Mutating an antibody Fv against a GIY-YIG domain-containing protein

The antibody covered a surface of a GIY-YIG domain-containing protein where a strand, the loop following it and nearby helices came together. Acidic side chains ran along one part of this surface, beside a hydrophobic patch rich in tryptophan.

Target sequence: MTAAVYMLRCADGSYYVGSTSAEDRERRLLEHQSGAYRGYTYSRRPVELVWSEEFDRLTDAYAAEHQIKGWSRAKKEALIRGDWAAIRELAKRR

Starting antibody: VH: QVQLQQSGPRLVRPSQTLSLTCAISGDSGSFTRFKWSWIRQSPSRGLEWLGRTVFSIRWRNYYAVSVKSRITVNPDTSRNQFTLQLNSVTPEDTALYYCARMPKPTSLRKESHYWGQGTLVTVSS VL: QSALTQPASVSGSPGQSITISCTGTSSEDVDIDSASWYQQHPDKAPKVLLYDVSKRPSGVSSRFSGSKSGNTASLTISGLQAEDQADYHCSSRTSDGGEVFGGGTKLTVL

In silico complex, binder last:
Amino acid sequence: MTAAVYMLRCADGSYYVGSTSAEDRERRLLEHQSGAYRGYTYSRRPVELVWSEEFDRLTDAYAAEHQIKGWSRAKKEALIRGDWAAIRELAKRR
Amino acid sequence: QVQLQQSGPRLVRPSQTLSLTCAISGDSGSFTRFKWSWIRQSPSRGLEWLGRTVFSIRWRNYYAVSVKSRITVNPDTSRNQFTLQLNSVTPEDTALYYCARMPKPTSLRKESHYWGQGTLVTVSS
Amino acid sequence: QSALTQPASVSGSPGQSITISCTGTSSEDVDIDSASWYQQHPDKAPKVLLYDVSKRPSGVSSRFSGSKSGNTASLTISGLQAEDQADYHCSSRTSDGGEVFGGGTKLTVL
Repeated sequence: MTAAVYMLRCADGSYYVGSTSAEDRERRLLEHQSGAYRGYTYSRRPVELVWSEEFDRLTDAYAAEHQIKGWSRAKKEALIRGDWAAIRELAKRR
Repeated sequence: QVQLQQSGPRLVRPSQTLSLTCAISGDSGSFTRFKWSWIRQSPSRGLEWLGRTVFSIRWRNYYAVSVKSRITVNPDTSRNQFTLQLNSVTPEDTALYYCARMPKPTSLRKESHYWGQGTLVTVSS
Repeated sequence: QSALTQPASVSGSPGQSITISCTGTSSEDVDIDSASWYQQHPDKAPKVLLYDVSKRPSGVSSRFSGSKSGNTASLTISGLQAEDQADYHCSSRTSDGGEVFGGGTKLTVL
């Protein structure tokens, strides 16, 4: 089963990180936009998909979601750009 | 214009390690945007996926159950290549070996799929 | 052996449409939503025609289309041409993150 980890930019400029099955990805995004999901993004709509990655195994996706949620804003922004050199450099500044 | 150029031995003795290299030419693009796979083909078994390496936050490896105890697939980004090592080979490992580069589904670029030319490897005394 | 079943052969005449099936023998082990199709001419490497059931890479003719129903993916070739005579393979991801190929289908253009 294929999973996706995704990042949304919220209206207040904050970032939300979530995961879903690959087949549910579009539905999950619509739930965030429409307000069907009452969590973090509800009061911060509209949201924009700014990064996504598929994982060939579900457990790898869950681990990656957990890891990225803990990243600083600067690392999340470097991820959106695909700038892995910046991510490695920012990890040294913990 | 992108080409996957395979190299490695064509004859390997039983119990030895089969090592193949797949070098990419015509594109100096990022290795992290692609999936890097090894597949083999024989008349008796047809196409058989062996494994892949792919960067998803870190390099991740996925291997076929039939070979997972013996296989290693590694990216070598500094030499613009990736490799297959298959330990403890037997004559049943005789096959035509292919490397392949496939785009990730989440890529925003419209990248093509590429396969190498194939390397026929015979495992025999 | 293979968790994907294909017919051994199919045939058609130029201009017709043909369909090749690829059926998972266990839906828990094979994710048919990830089905891919490959065309292979004699002495050539396989070429990807479709991935994720129906997505076509750049440069693949729209004569090749894909669909699924239940645990079966289908490749349809419309406007059959002589150069379509080849072997066709399906593949799908497995639950452990790997992949499996079907046994292949030989297409003959009459």

All structures and effects on binding were computed, and none was tested by experiment. The prefixes H: and L: mark the antibody's heavy and light chains, and numbered residues without a prefix belong to the target. Numbering is sequential along each chain.

In the starting model, CDR-H2 placed H:Ile57 against Trp51, Phe55, Ile68, Trp71 and Trp84. Salt bridges joined H:Lys35 and H:Arg52 to Asp56, H:Arg60 to Asp60, and H:Lys104 to Glu53. Each trial was made from, and compared with, the best design so far, called the parent sequence.

1. Mutating H:Lys104 to Arg and L:Gly97 to Ala was predicted to be neutral. Arginine kept the salt bridge to Glu53 and added a hydrogen bond to the Glu54 backbone. Alanine rested against Asp56 and Arg57, where glycine had only grazed Asp56. The extra contacts brought no net advantage, and the parent sequence was retained.

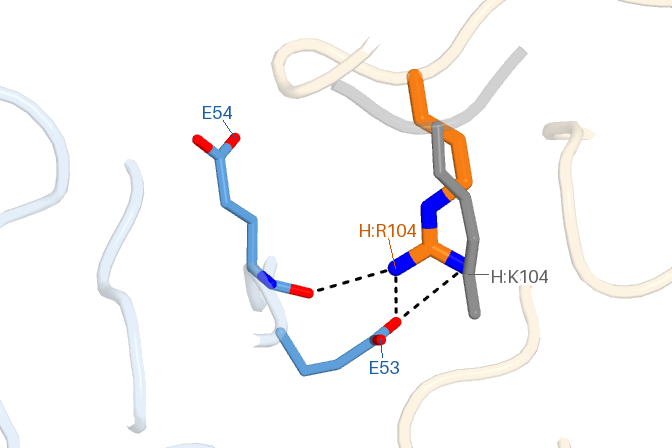
H:Lys104 to Arg beside Glu53 and Glu54, with the old side chain gray, the new one orange and target residues blue. Only one of the repeated predictions is pictured each time, with dashes for its possible hydrogen bonds; only those that persist from model to model count as bonds in the text.

2. With H:Ser56 to Arg, H:Thr106 to Ser and L:Gly98 to Leu, the design ranked lower and was set aside. H:Ser56 had touched only Phe55, whereas arginine also bridged to Glu53 and Asp56 and hydrogen-bonded to the Glu54 backbone. However, H:Ser106 gave up threonine's contact with Glu54, H:Lys35 lost Asp56, and L:Arg93 lost a hydrogen bond to Thr2. L:Leu98 made no lasting contact. The losses may have outweighed the gains.

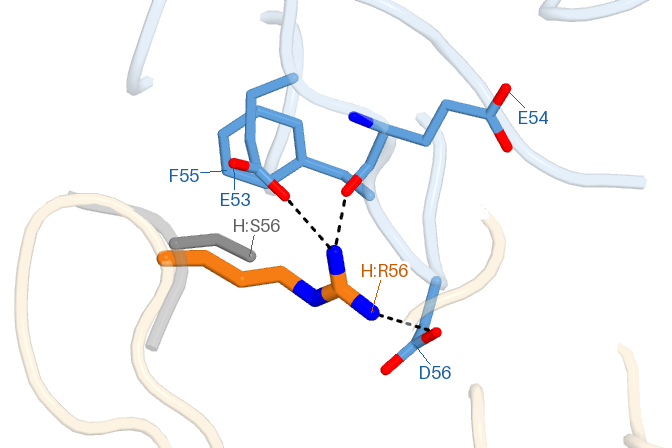
H:Ser56 to Arg, with Glu53, Glu54, Phe55 and Asp56.

3. Changing H:Ile57 to Asp and L:Asp33 to Tyr made predicted binding far weaker, and neither mutation was kept. The variant could not be placed reliably on the target. L:Asp33 had made no stable contact, while H:Ile57 had occupied the hydrophobic patch. The cost of burying a carboxylate there was the likelier cause, although the mutations were not separated.

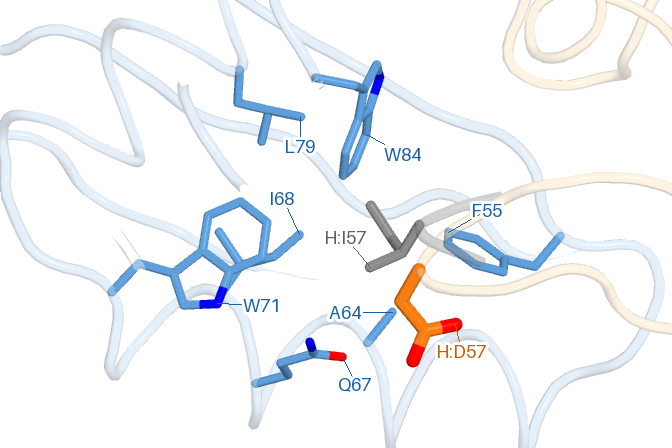
H:Ile57 to Asp, laid onto the earlier pose among residues including Phe55, Ile68, Trp71 and Trp84.

4. When H:Ser56 was mutated to Lys and H:Lys110 to Tyr, predicted affinity rose. H:Lys56 exchanged serine's contact with Phe55 for packing along Glu53 and Glu54 and a hydrogen bond to the Glu54 backbone. Neither residue at H:110 engaged the target. The antibody shifted, bringing H:Thr32 against Trp84 and H:Thr106 to the Ser52 backbone, while both heavy-chain salt bridges to Asp56 broke. A flexible, positive side chain plausibly suited the acidic strand, but the gain belonged to the pair, and both entered the parent sequence.

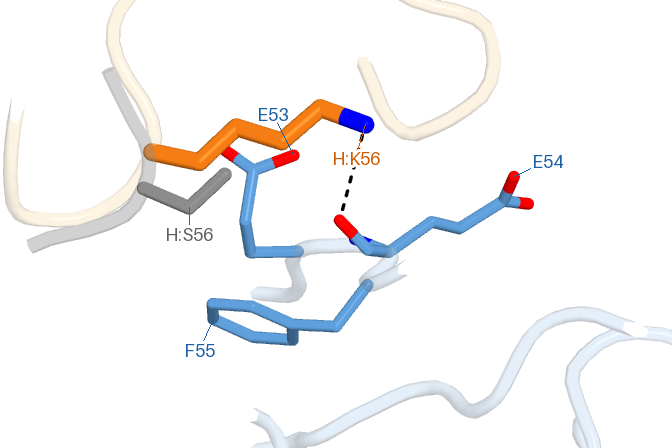
H:Ser56 to Lys, with Glu53, Glu54 and Phe55.

5. The single mutation H:Arg58 to Phe was predicted to be strongly deleterious and was discarded. No dependable binding arrangement emerged. Since the arginine had made no persistent contact with the target, the contacts did not explain this sensitivity.

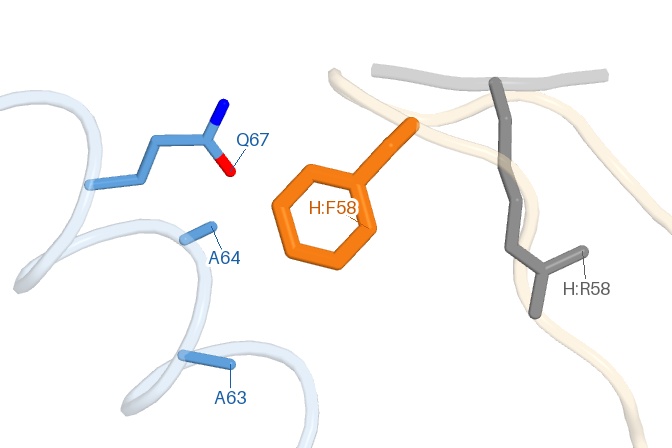
H:Arg58 to Phe near Ala63, Ala64 and Gln67.

6. Three CDR-H3 mutations, H:Pro105 to Tyr, H:Thr106 to Ser and H:Leu108 to Gly, together ranked higher and were carried forward. Proline had lain against Glu54, whereas tyrosine lay against Glu53 and hydrogen-bonded to it. Threonine's contacts with Ser52 through Glu54 disappeared, as did leucine's with Leu49 and Val50. The antibody moved again, restoring the H:Arg52 salt bridge to Asp56 and bringing H:Lys56 onto Phe55. One well-placed polar contact and a new seating may have been worth more than the broader packing they replaced.

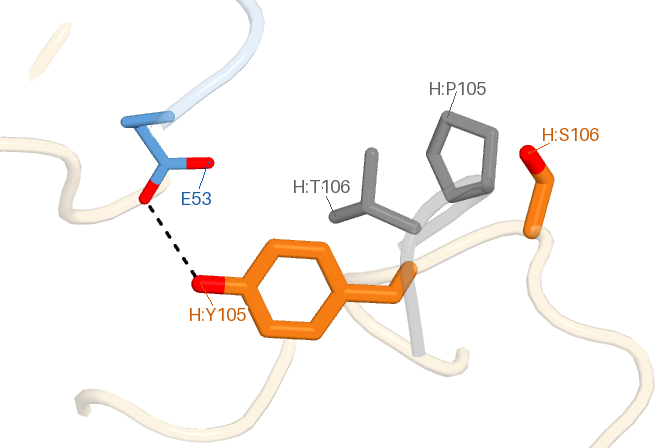
H:Thr106 to Ser and H:Pro105 to Tyr beside Glu53, with the old antibody laid onto the new pose.

7. Combining H:Phe34 to Ala, H:Arg58 to Phe and H:Ser107 to Phe caused predicted affinity to fall sharply, so the parent sequence stood. H:Phe58 gained a contact with Gln67 and H:Lys35 regained Asp56, while the other two mutated sites stayed off the target. These gains did not account for the fall, which nevertheless agreed with the effect of H:Phe58 alone in trial 5.

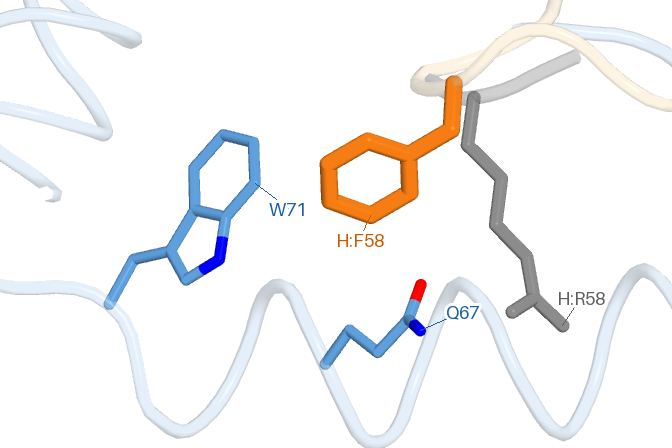
H:Arg58 to Phe, with Gln67 and Trp71.

8. H:Gly29 to Ile, H:Arg60 to Leu and H:Lys104 to Arg left the ranking about the same and were not adopted. Leucine could not keep the salt bridge to Asp60 but lay against that residue and Phe55. H:Arg104 bridged to Glu53, which the lysine had by now only brushed, while H:Tyr105 lost its hold on the same glutamate. H:Ile29 stayed outside the interface. Gains and losses appeared to cancel.

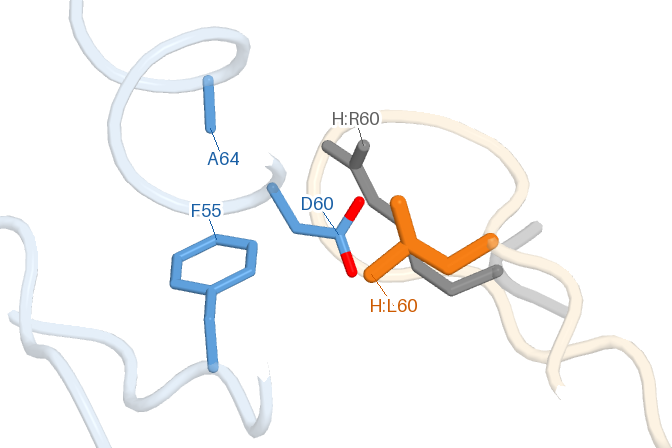
H:Arg60 to Leu, with Phe55, Asp60 and Ala64.

9. Shortening H:Ile57 to Val made predicted binding stronger, and valine joined the parent sequence. It retained Trp51, Trp71 and Trp84 while releasing Phe55 and Ile68. Because this mutation stood alone, the benefit could be assigned to it. The smaller branched side chain probably fitted among the tryptophans with less crowding.

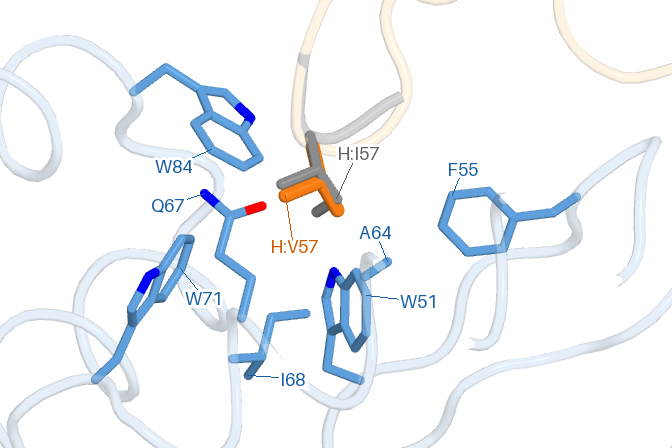
H:Ile57 to Val among residues including Trp51, Phe55, Ile68, Trp71 and Trp84.

10. A variant carrying H:Lys56 to His, H:Val57 to Phe and H:Asn61 to Glu ranked far lower and was dropped. Its position on the target was uncertain. The original residues had held the acidic strand, the tryptophans and, through a backbone hydrogen bond, Arg57, respectively. An oversized ring or an added negative charge near an acidic surface could have contributed, as could the loss of lysine.

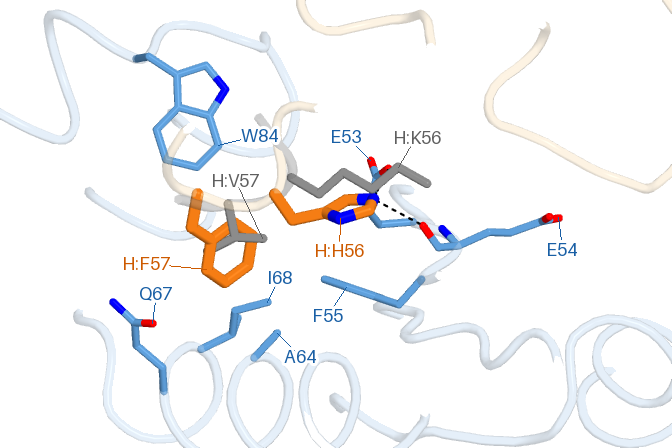
H:Val57 to Phe and H:Lys56 to His, with neighbors including Glu53, Phe55, Ile68 and Trp84.

11. H:Tyr105 to Ser together with L:Gly97 to Arg was predicted to be highly deleterious, and neither was retained. Serine lost tyrosine's packing and hydrogen bond with Glu53. The new arginine met Asp56 and Arg57, putting its positive charge close to that of Arg57. Elsewhere, H:Val57 lost Trp71, and H:Asn61 and H:Tyr62 lost Arg57. Both the missing tyrosine and charge repulsion were plausible causes.

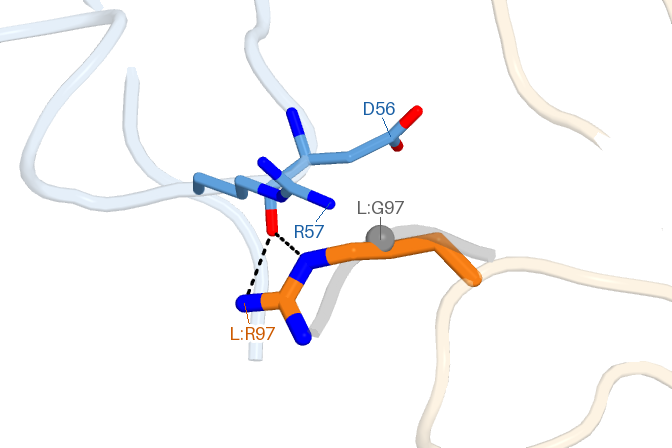
L:Gly97 to Arg beside Asp56 and Arg57.

12. On mutation of H:Tyr105 to Phe, predicted affinity fell steeply, so tyrosine stayed. Removing only the hydroxyl group abolished the hydrogen bond to Glu53 and left the ring scarcely in contact with it. The result suggested that tyrosine's value lay largely in donating a hydrogen bond to the glutamate.

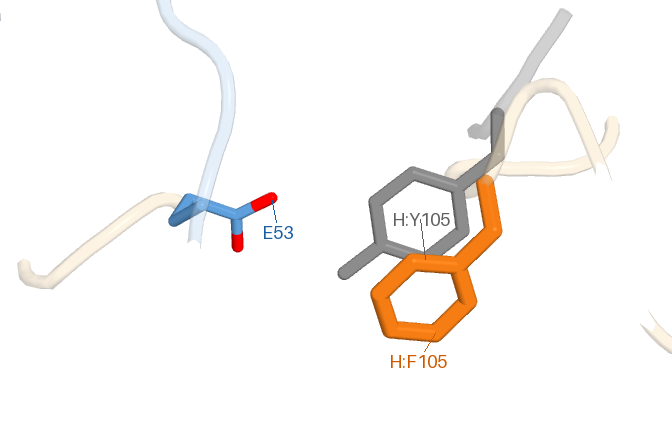
H:Tyr105 to Phe beside Glu53.

13. H:Lys56 to His, now made alone, ranked far below the parent sequence. Histidine kept Glu53, Phe55 and the hydrogen bond to the Glu54 backbone but no longer packed along Glu54. H:Asn61 also lost its bond to Arg57, and new contacts elsewhere with Phe55 and Asp56 did not compensate. A shorter, mostly uncharged ring seemed a poor substitute for lysine on this strand.

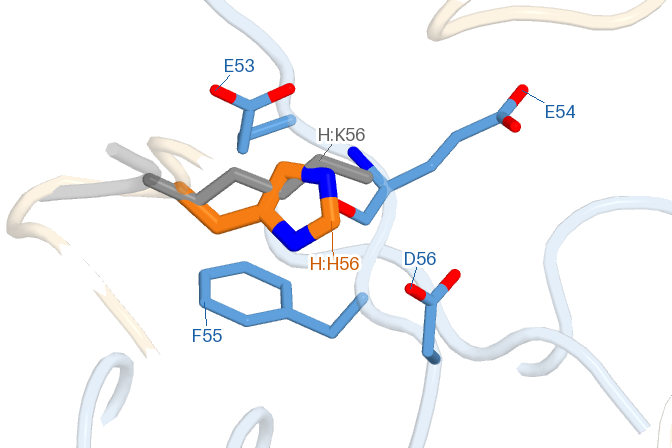
H:Lys56 to His, with Glu53, Glu54, Phe55 and Asp56.

14. With L:Gly97 mutated to Tyr, predicted binding was weaker, and glycine was kept. Tyrosine pressed against Asp56 and Arg57, where glycine had hardly reached the target. No lost contact explained the result, although the CDR-L3 loop may have accommodated a bulky residue poorly.

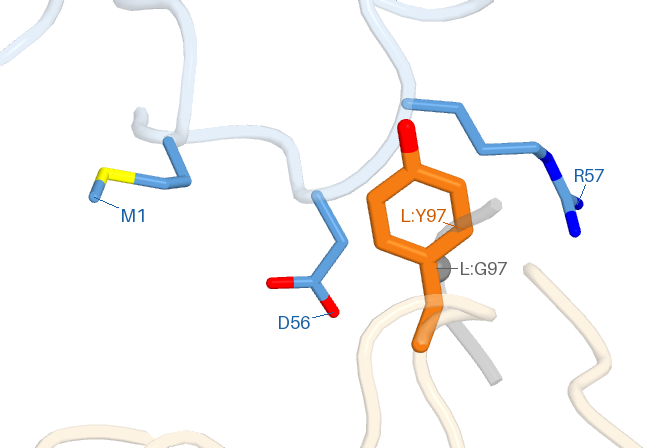
L:Gly97 to Tyr, with Met1, Asp56 and Arg57.

15. The set H:Phe55 to Met, H:Val57 to Ser and L:Gly97 to Tyr ranked much lower and was rejected. Modeling gave no trustworthy complex. H:Phe55 had leaned on Trp84 and H:Val57 on all three tryptophans, so removing an aromatic ring and introducing a polar serine probably undermined the hydrophobic contact. The light-chain mutation had already been unfavorable alone.

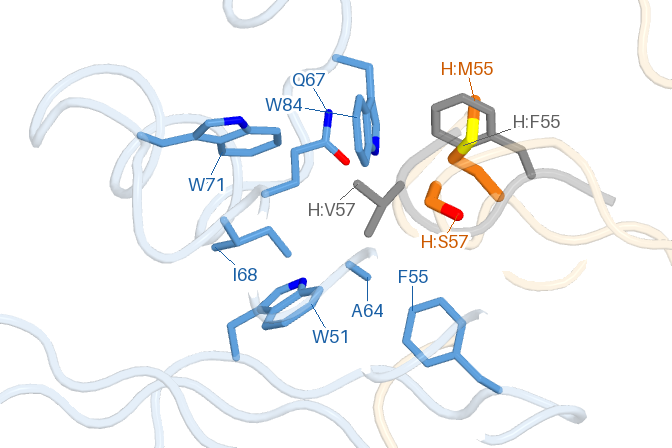
H:Val57 to Ser and H:Phe55 to Met, with neighbors including Trp51, Trp71 and Trp84.

16. Mutating H:Val57 to Leu and H:Arg58 to Lys was predicted to be deleterious, leaving the parent sequence unchanged. Leucine added Phe55, Ala64 and Ile68 but lost Trp71, and the H:Asn61 bond to Arg57 disappeared. Lysine, like arginine before it, did not settle on the target. The larger leucine may have displaced the loop, though the sensitivity of H:58 left the cause open.

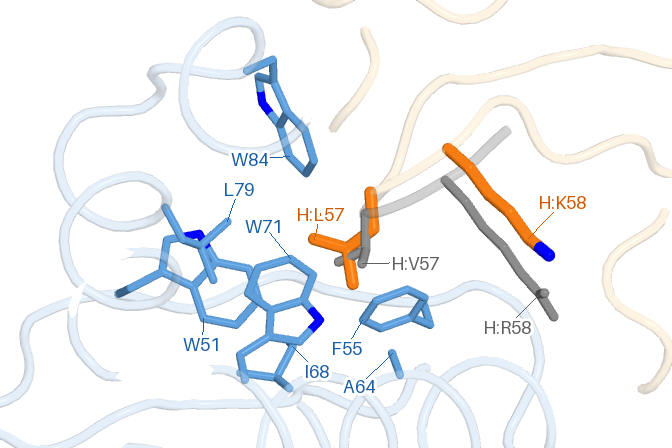
H:Val57 to Leu and H:Arg58 to Lys, with neighbors including Trp51, Ala64, Ile68 and Trp71.

17. H:Lys56 to Arg gave far weaker predicted binding and was not kept. Arginine preserved lysine's contacts and added salt bridges to Glu53 and Asp56. However, the antibody shifted, H:Arg60 stopped packing against Asp60, and H:Asn61 lost Arg57. Accommodating the larger guanidinium group apparently cost more across the interface than it gained locally.

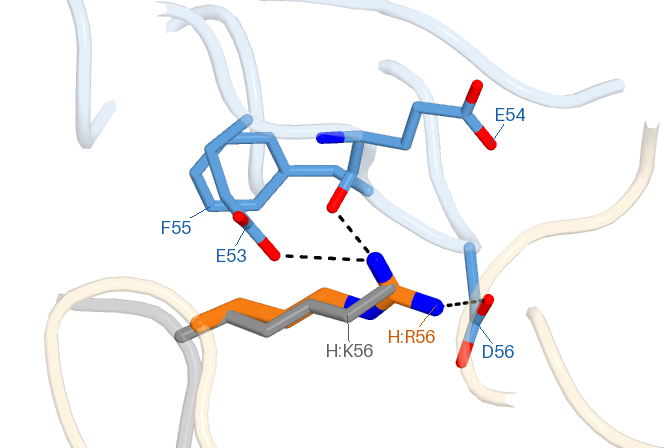
H:Lys56 to Arg, with Glu53, Glu54, Phe55 and Asp56.

18. When H:Val57 to Leu was paired with L:Ala35 to Val, predicted affinity fell, and both were discarded. Leucine again traded Trp71 for Phe55, Ala64 and Ile68, while neither residue at L:35 engaged the target. H:Asn61 lost its hydrogen bond and H:Arg60 its packing against Asp60. Two declines with different partner mutations pointed toward leucine, without isolating it.

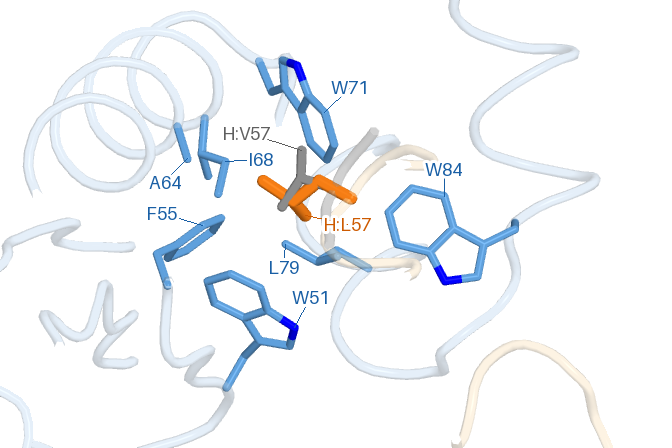
H:Val57 to Leu among residues including Trp51, Phe55, Ile68, Trp71 and Trp84.

The best design was the one produced in trial 9, which ranked far higher than the starting antibody and had a confidently modeled interface. It carried H:Ser56 to Lys, H:Ile57 to Val, H:Pro105 to Tyr, H:Thr106 to Ser, H:Leu108 to Gly and H:Lys110 to Tyr, with the light chain unchanged.

Final antibody: VH: QVQLQQSGPRLVRPSQTLSLTCAISGDSGSFTRFKWSWIRQSPSRGLEWLGRTVFKVRWRNYYAVSVKSRITVNPDTSRNQFTLQLNSVTPEDTALYYCARMPKYSSGRYESHYWGQGTLVTVSS VL: QSALTQPASVSGSPGQSITISCTGTSSEDVDIDSASWYQQHPDKAPKVLLYDVSKRPSGVSSRFSGSKSGNTASLTISGLQAEDQADYHCSSRTSDGGEVFGGGTKLTVL

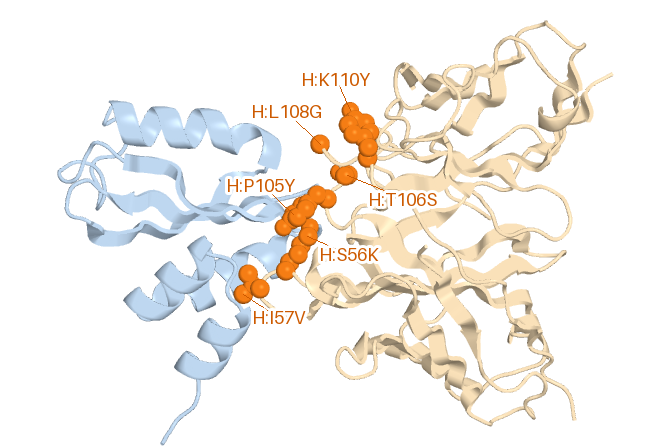
The final complex, with the target pale blue, the antibody pale orange and side chains that differ from the start as orange spheres.

The predictions favored an interface carried mainly by CDR-H2. The tryptophan patch was best served by a small, branched hydrophobic residue, H:Val57, with the aromatic H:Phe55 alongside on Trp84. The acidic strand called for lysine at H:56, lying along Glu53 to Phe55 and bonding to the backbone, and for tyrosine at H:105, offering its hydroxyl to Glu53. Around these, H:Arg52 and L:Arg93 paired with Asp56 and H:Arg60 with Asp60, although the last bridge was lost in one neutral combination. H:Asn61 and H:Tyr62 held the loop around Arg57.

The predictions disfavored histidine or arginine at H:56, loss of the H:105 hydroxyl, phenylalanine at H:58 and bulky residues at L:97. Variants with charged, polar or larger residues at H:57 also ranked lower, though only isoleucine and valine were compared in isolation. On this surface, side chains of suitable size that preserved the neighboring interactions generally fared better than those that simply added contacts.